A nanobody against an archaeal Brix domain protein

The target is a probable Brix domain-containing ribosomal biogenesis protein from Thermoprotei: MILITTSRRPSRRTRSFAKDLSKLIFSTYKINRGKLSLKGLLAEALLHKADKILIIETFKGNPGKMSLYKICEKKHDDKKDVDMILYAKIFLRGVVLTRDRNVKFCGYIKDYSIDFSECIEEPCENIIKIVRELFGDEEKNQNKHVIKIKKENDTYIISFRKAGGEDCGPLIKISKIFIYQDLCEKI

The starting nanobody is: QVQLQESGGGLVQAGGSLRLSCAASGTTLKIFYMGWYRQAPGKERELVASIISGGRTNYADSVKGRFTISRDNAKNTVYLQMNSLKPEDTAVYYCAVAISRPGSEYSLSQYWGQGTQVTVSS

Here is the predicted structure of the unmutated complex.
């Protein structure tokens, strides 16, 4: 499960994008940020049994960045130590909300394949890693959705499609991505 | 060491009330949430109610309007007021707390109580 929230004082578009993502990514819980600290967010994630936190930040009235954290747990006899570890920063050139695209909502994406035929450089591989962290492993045999990753000029675009070829959901326009070492595996 | 002392469980008739309490001791660090989970025989443990630092509460749909969680910060104690109890509320109720860990804004420790039995007879 992924806990989805925003920065403090998010724009209307950032709230709408968080909502779009929460209806697209299977097994999510969206909360309002309010005045929650990072420890407060981690506490919320524990209460909802989330293993990841996605924070969407506003820049100049628009969604400008997503930060993906992994929750690492170390169990003891009478307690569990929990750490929130930054896994990725995703800088956004922009988003096109589902409602602005004249397309239908995709529903939750579970059985999907990734089409990266138009995106073959290193940032594309990093986007694929993030897609797998958010949506789970690809389905080899039978797919209900396609997640397409395409490079256009200096922008990486994620789009969604139903098995029948119909476009759905938002567009996510990425300028750059940073992936950090997954320290959770060392626990 | 952090210790959780649960009390207030027992046997009650349907429609009755119980008040659970859980006192956390053995720490001076900030407690970020206190809450109650329950586990009925043959079922998975589920969140019943929680209260975070700052006062926001969460409830399972099955208990909304009947159960009220509250917190006494001076005593590091959480209470669960359970009204209009139903036989379906029969379970072992576990207190859980999340406490700050020093040296990082990204770290907590979660502790559990031993559980207290609540039995609602028809």
């Amino acid at each position: 499960m992924i806990l989805i929230t925003t920065s403090r004082r998010p724009s209307r578009r950032t709230r709408s994008f968080a909502k779009d993502l929460s209806k697209l990514i299977f097994s999510t819980y969206k909360i309002n940020r309010g005045k929650l600290s990072l420890k407060g967010l981690l506490a919320e994630a524990l209460l909802h049994k989330a293993d990841k936190i996605l924070i969407i930040e506003t820049f100049k009235g628009n969604p400008g960045k997503m930060s993906l954290y992994k929750i690492c747990e170390k169990k003891h006899d009478d307690k569990k130590d929990v750490d929130m570890i930054l896994y990725a920063k995703i800088f956004l050139r922009g988003v096109v909300l589902t409602r602005d695209r004249n397309v239908k909502f995709c529903g939750y994406i579970k059985d999907y394949s990734i089409d990266f035929s138009e995106c073959i450089e290193e940032p594309c591989e990093n986007i694929i890693k993030i897609v797998r962290e958010l949506f789970g492993d690809e389905e080899k045999n039978q797919n209900k959705h396609v997640i397409k990753i395409k490079k256009e000029n200096d922008t990486y675009i994620i789009s969604f499609r139903k098995a029948g070829g119909e476009d759905c959901g938002p567009l996510i326009k990425i300028s750059k991505i940073f992936i950090y070492q997954d320290l959770c595996e060392k626990i | 060491q952090v210790q959780l002392q649960e009390s207030g469980g027992g046997l009650v008739q349907a429609g009755g009330s119980l008040r659970l309490s859980c006192a956390a001791s053995g720490t001076t660090l900030k407690i970020f949430y206190m809450g109650w989970y329950r586990q009925a025989p043959g079922k998975e443990r589920e969140l019943v109610a929680s209260i975070i630092s700052g006062g926001r509460t969460n409830y399972a749909d099955s208990v909304k309007g009947r159960f009220t969680i509250s917190r006494d910060n001076a005593k590091n104690t959480v209470y669960l007021q359970m009204n209009s109890l139903k036989p379906e509320d029969t379970a072992v109720y576990y207190c859980a707390v999340a406490i700050s860990r020093p040296g990082s804004e990204y770290s907590l420790s979660q502790y559990w109580g031993q559980g207290t039995q609540v039995t609602v007879s028809s």

The site comprises a target helix, running from L38 to H48, and a strand from K79 to M84. The nanobody's CDR3 pairs with the strand through backbone hydrogen bonds, while CDR1 and CDR2 face the helix. Numbering is sequential along each chain, rather than by antibody convention. All structures and effects come from a prediction model, not from measurement, and real binding may differ. Each variant is compared with the parent sequence, the best design up to that point.

The CDR3 mutation Q110F is expected to enhance affinity. Glutamine hydrogen-bonds to target K80; phenylalanine gives up this side-chain bond, keeps the backbone pairing and packs against target L46 and V82. The ring probably helps by covering nonpolar surface between helix and strand. This variant becomes the parent sequence.

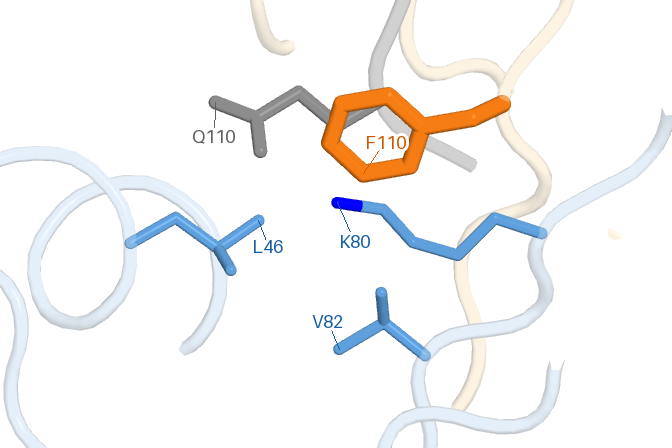
Q110F beside target L46, K80 and V82, with the old side chain gray, the new one orange and target residues blue. Each close-up shows one of several predicted models, with close polar atoms joined by dashes; the description keeps to bonds found in a majority of the models.

F32Y in CDR1, together with S109T in CDR3, is favored by the calculation. Either ring rests on target K39 and G40, and either hydroxyl at 109 bonds to target D81, so the contacts do not explain the gain. Both mutations are carried forward.

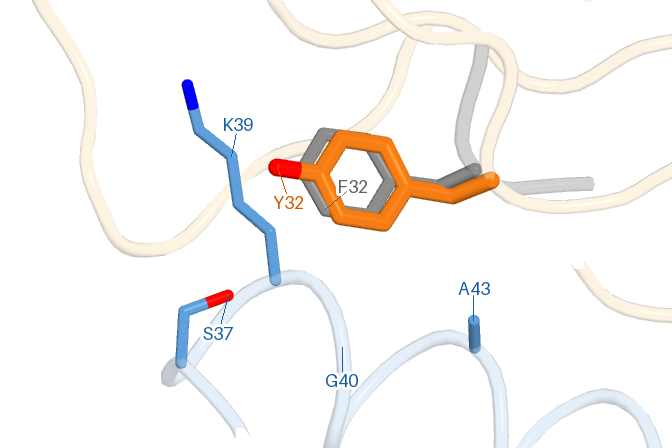
F32Y near target K39, G40 and A43.

A variant with Y32F and the CDR2 mutations I52S and T57A is predicted to bind far worse. Serine at 52 hydrogen-bonds to target E44 but loses isoleucine's packing on A43 and L47, while contacts at 32 and 57 are unchanged. Reduced cover of the helix may contribute. The parent sequence stays.

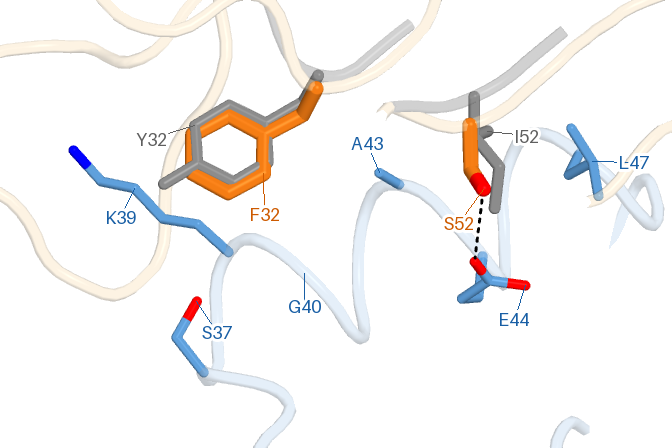
Y32F and I52S near target K39, G40, E44 and L47.

Combining S107F and F110L in CDR3 is expected to reduce affinity sharply. A nonpolar ring replaces the hydroxyl that bonds to target D83, and leucine at 110 fails to reach target L46 and V82. Either loss could matter, and neither mutation is kept.

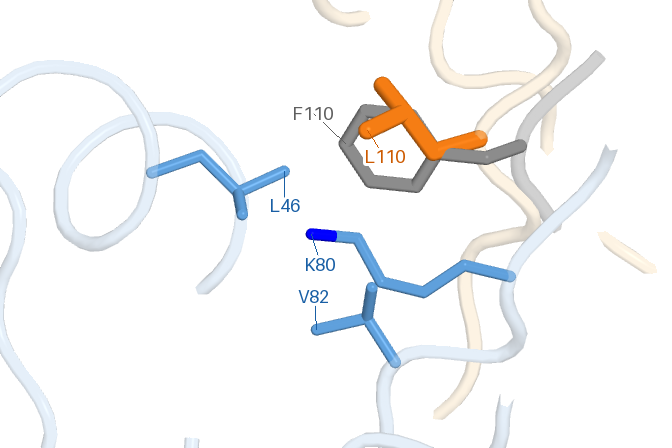
F110L beside target L46, K80 and V82.

Y32A, I52V and the CDR2 mutation R56K are strongly disfavored as a set. Alanine only grazes target K39 and A43, valine loses contact with target E44, and lysine preserves arginine's salt bridge to E44. The missing ring at 32 is a plausible cause, though not isolated here. The set is discarded.

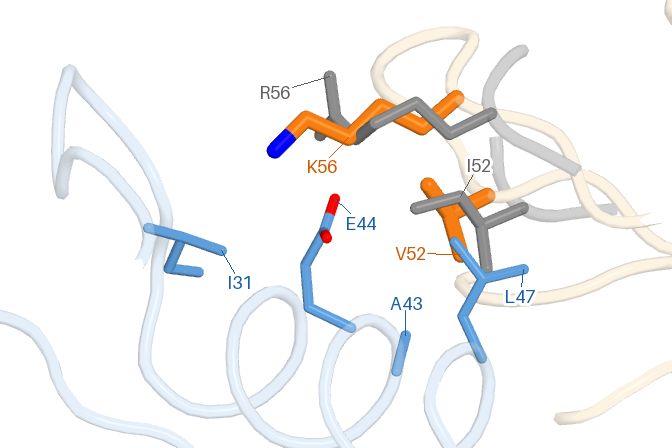
I52V and R56K near target A43, E44 and L47.

Pairing R56K with E105L in CDR3 leaves predicted affinity about the same. Lysine again bridges to target E44, suggesting that either positive side chain can serve. Position 105 makes little contact with target L38 and K39 as either residue. The parent sequence is retained.

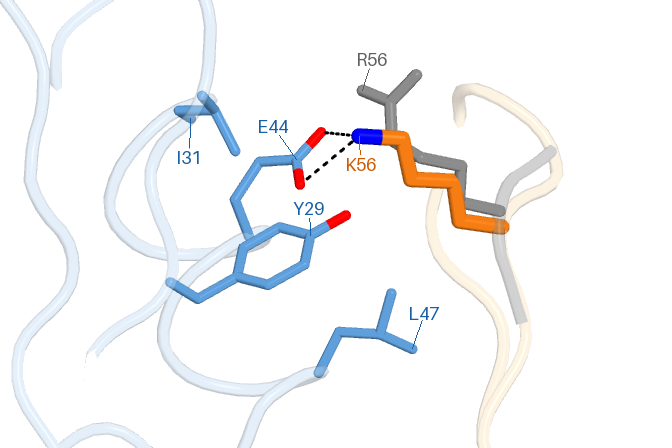
R56K near target E44 and L47.

With I51W and I52K in CDR2, plus F110Y, the nanobody is predicted to bind much worse. The mutations add bulk at 51, charge at 52 and a hydroxyl at 110, but the model finds no reliable placement for the binder, so contacts offer no explanation. None is adopted.

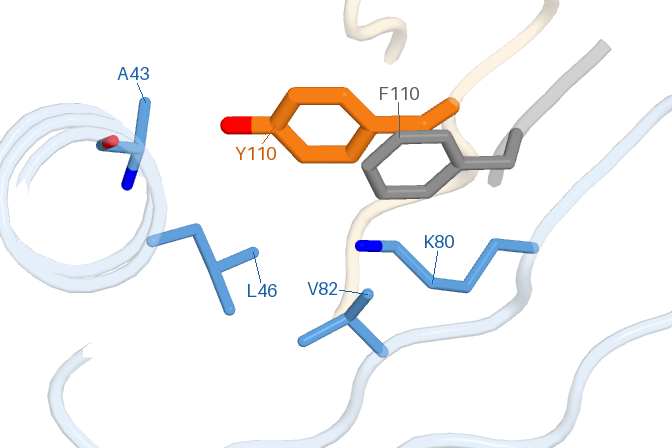
F110Y with target A43, L46, K80 and V82.

I52T with R101K in CDR3 is predicted to bind better. Threonine retains the packing on target A43, E44 and L47 and adds a hydrogen bond to E44, which may suit this partly polar surface. Lysine bridges only to target D81, whereas arginine also reaches D83. Their separate contributions are unknown, and both enter the parent sequence.

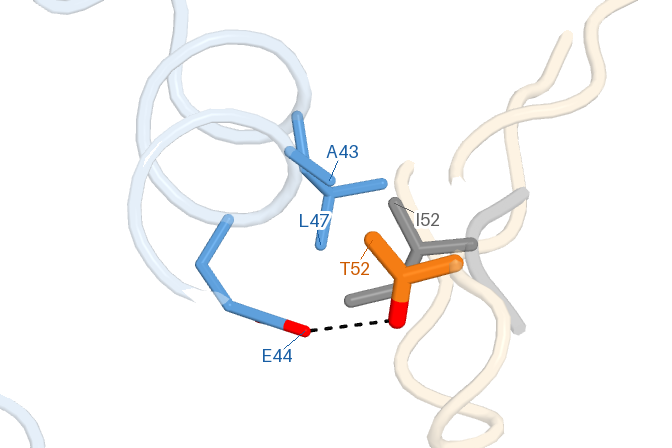
I52T beside target A43, E44 and L47.

The calculation is essentially indifferent to Y33L in CDR1 combined with R56K. Packing at 33 shifts from target L46 to L47, and the salt bridge to target E44 survives, although binder T52 loses its contacts with A43 and E44. The parent sequence is unchanged.

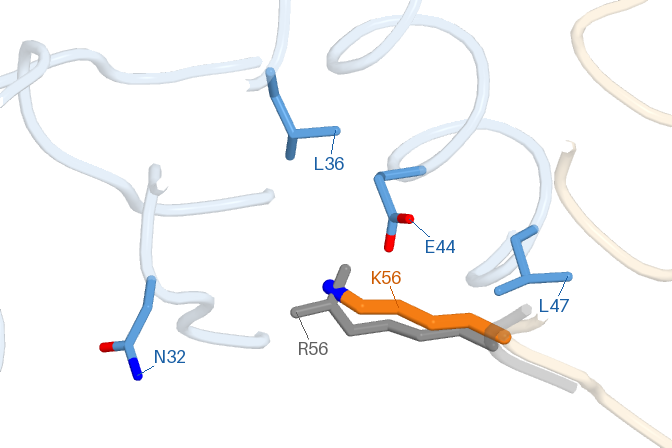
R56K near target L36, E44 and L47.

The reversion F110Q is expected to reduce affinity. Glutamine recovers its hydrogen bond to target K80 but abandons L46 and V82, and contacts shift in CDR1 and CDR2. This mirrors the forward mutation and supports nonpolar packing here. F110 is kept.

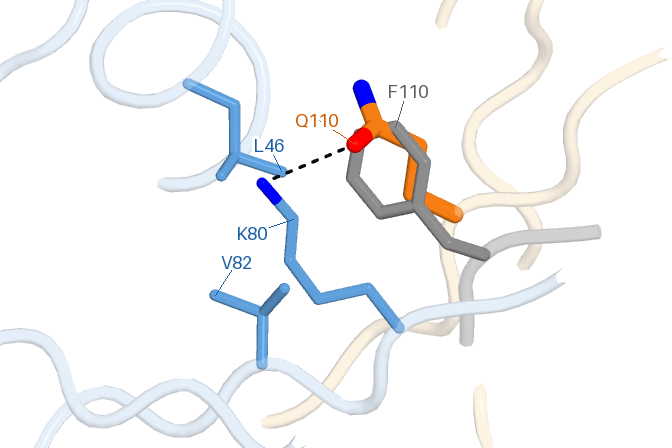
F110Q beside target L46, K80 and V82.

K101R with F110M has little effect on predicted affinity. Arginine regains the salt bridge to target D83, while methionine keeps target K80 but loses L46 and V82. The changes may offset each other, or methionine may simply be tolerated. Neither is carried forward.

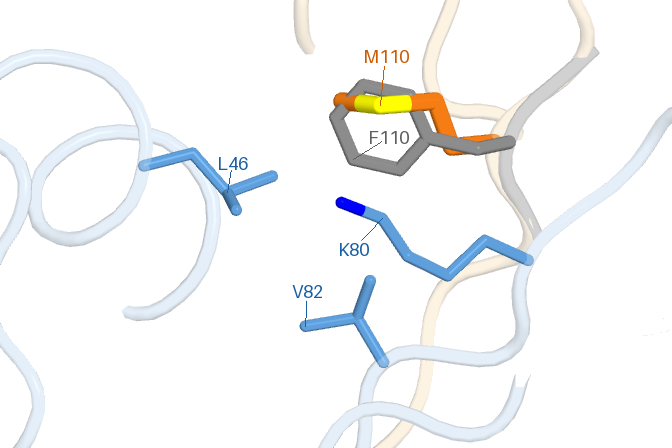
F110M beside target L46, K80 and V82.

The CDR3 pair S100N and S107F is heavily disfavored by the calculation. Asparagine preserves serine's contacts with target K39, but phenylalanine lies against target D81 and D83 without the serine's hydrogen bond. Binder Y106 also loses its backbone pairing with target M84. A ring at 107 probably fits this acidic patch poorly, although it is never tested alone. The parent sequence stands.

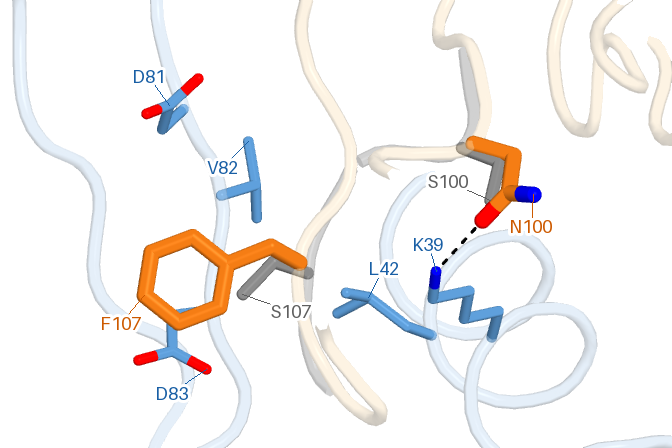
S100N and S107F near target K39, D81 and D83.

Y33L, S100D and the CDR3 mutation Y106V together are expected to enhance affinity. Leucine covers target L47 as well as L46, and aspartate turns a hydrogen bond with target K39 into a salt bridge. Valine keeps target L38 and M84 and additionally packs on K39 and L42, perhaps because it sits closer than tyrosine can. No single mutation can be credited, and all three join the parent sequence.

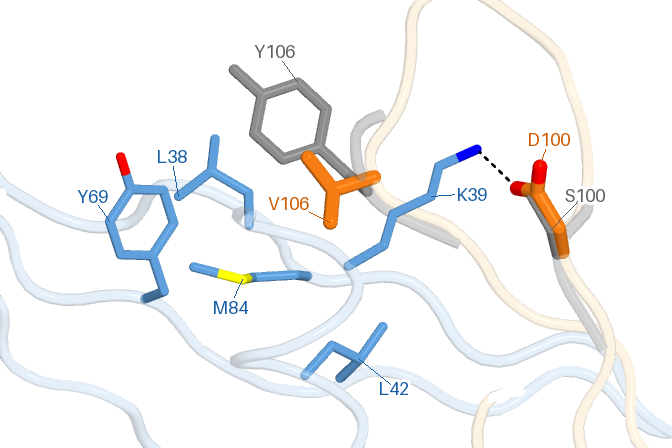
S100D and Y106V near target L38, K39, L42 and M84.

Introducing T52R, R56L and F110A gives far weaker predicted binding. Arginine at 52 takes over the salt bridge to target E44 but leaves L47, leucine at 56 finds no stable contact, and alanine cannot reach target L46 or V82. Relocating the charge apparently does not make up for these losses, and the variant is dropped.

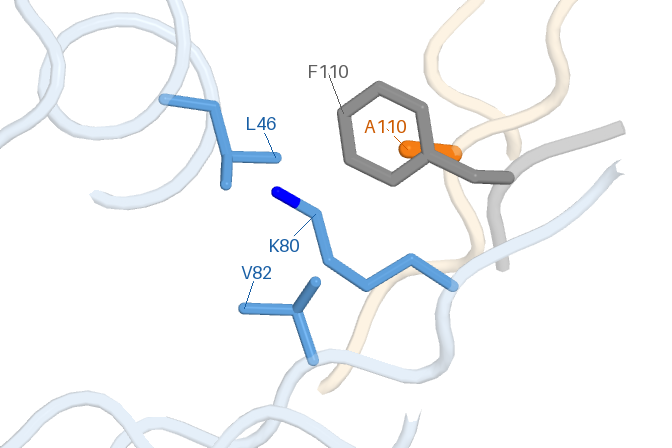
F110A beside target L46, K80 and V82.

L33Y, K101R and V106F in combination are expected to reduce affinity substantially. Position 33 keeps its partners and arginine adds a bridge to target D83, but phenylalanine at 106 loses target K39 and L42. Binder F110 also loses target L46 and V82, suggesting that the bulkier residues alter how CDR3 sits. The parent sequence is retained.

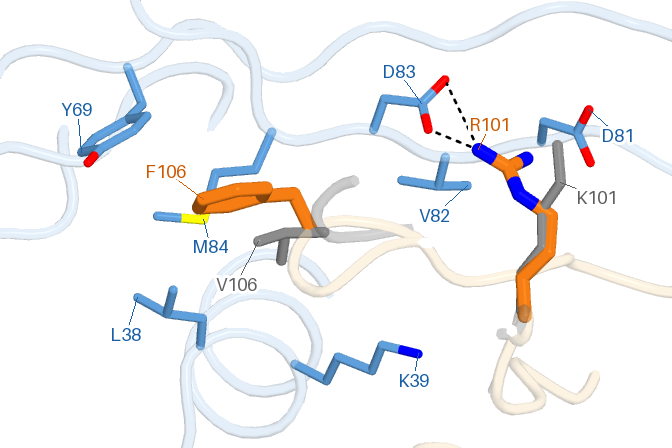
K101R and V106F near target L38, K39, D83 and M84.

R56G alone is predicted to bind far worse. Glycine removes both the packing and the salt bridge with target E44, and may also loosen CDR2. Since lysine is tolerated, a long, positive side chain appears to be what matters. R56 stays.

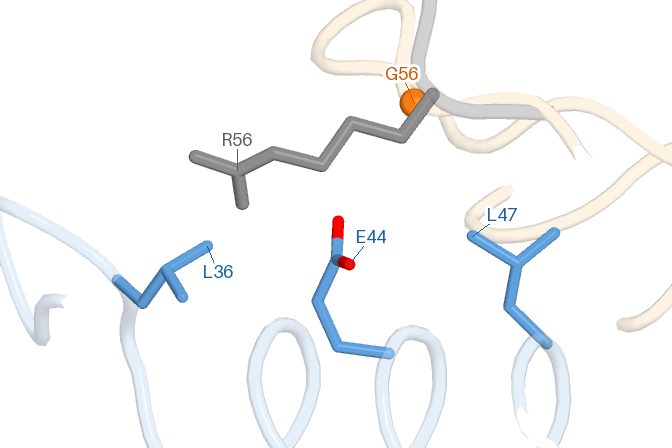
R56G near target L36, E44 and L47.

The calculation strongly disfavors Y32V. Tyrosine spans target K39, G40 and A43, whereas valine touches only A43. Glycine leaves the helix surface open, and a flat ring probably covers it better than a short, branched side chain. Y32 is kept.

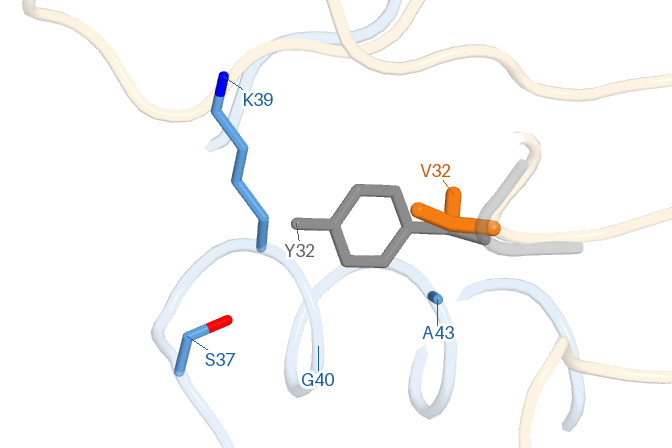
Y32V beside target K39, G40 and A43.

T109Q is expected to leave affinity largely unchanged. Both residues pack on target K79 and hydrogen-bond to D81, so the position seems to accept polar side chains of different lengths. The parent sequence keeps threonine.

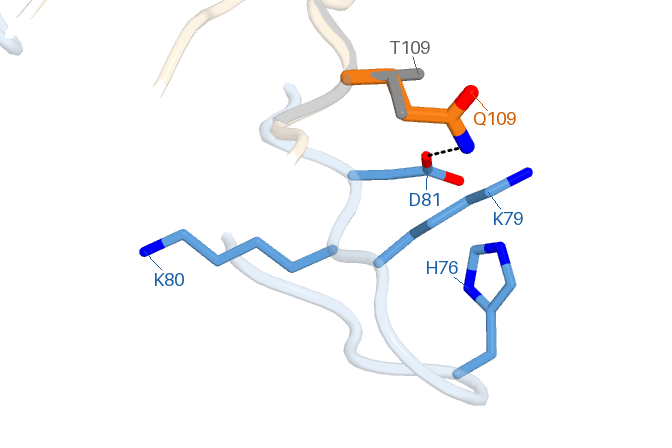
T109Q beside target K79, K80 and D81.

The best design carries F32Y, Y33L, I52T, S100D, R101K, Y106V, S109T and Q110F, and is predicted to bind far better than the start, with a confidently modelled interface: QVQLQESGGGLVQAGGSLRLSCAASGTTLKIYLMGWYRQAPGKERELVASITSGGRTNYADSVKGRFTISRDNAKNTVYLQMNSLKPEDTAVYYCAVAIDKPGSEVSLTFYWGQGTQVTVSS

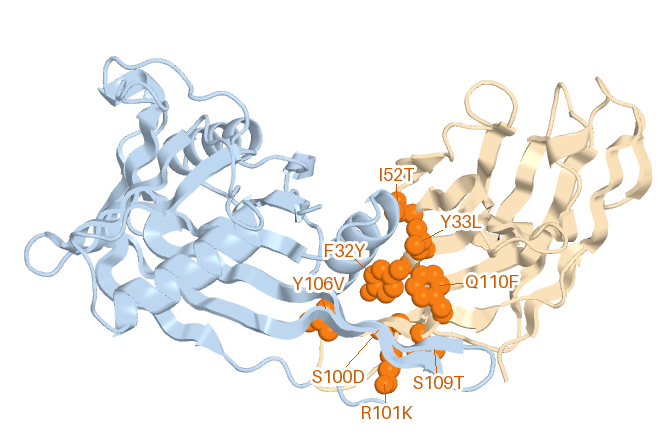
The final complex, with the target pale blue, the binder pale orange and side chains that differ from the start as orange spheres.

Overall, the predictions favor a CDR3 whose backbone at 106, 108 and 110 pairs with target M84, V82 and K80, and whose nonpolar side chains reach toward the helix. Single mutations support phenylalanine at 110 over target L46 and V82, an aromatic ring at 32 over target K39 and G40, and a positive residue at 56 opposite target E44. Evidence from combinations supports leucine at 33, threonine at 52, aspartate at 100 facing target K39, and a compact valine at 106. The target's acidic D81 and D83 appear to want a positive residue at 101 and polar ones at 107 and 109. The predictions argue against shrinking 32, removing the charge at 56, returning 110 to glutamine and, less certainly, placing a bulky ring at 106 or 107.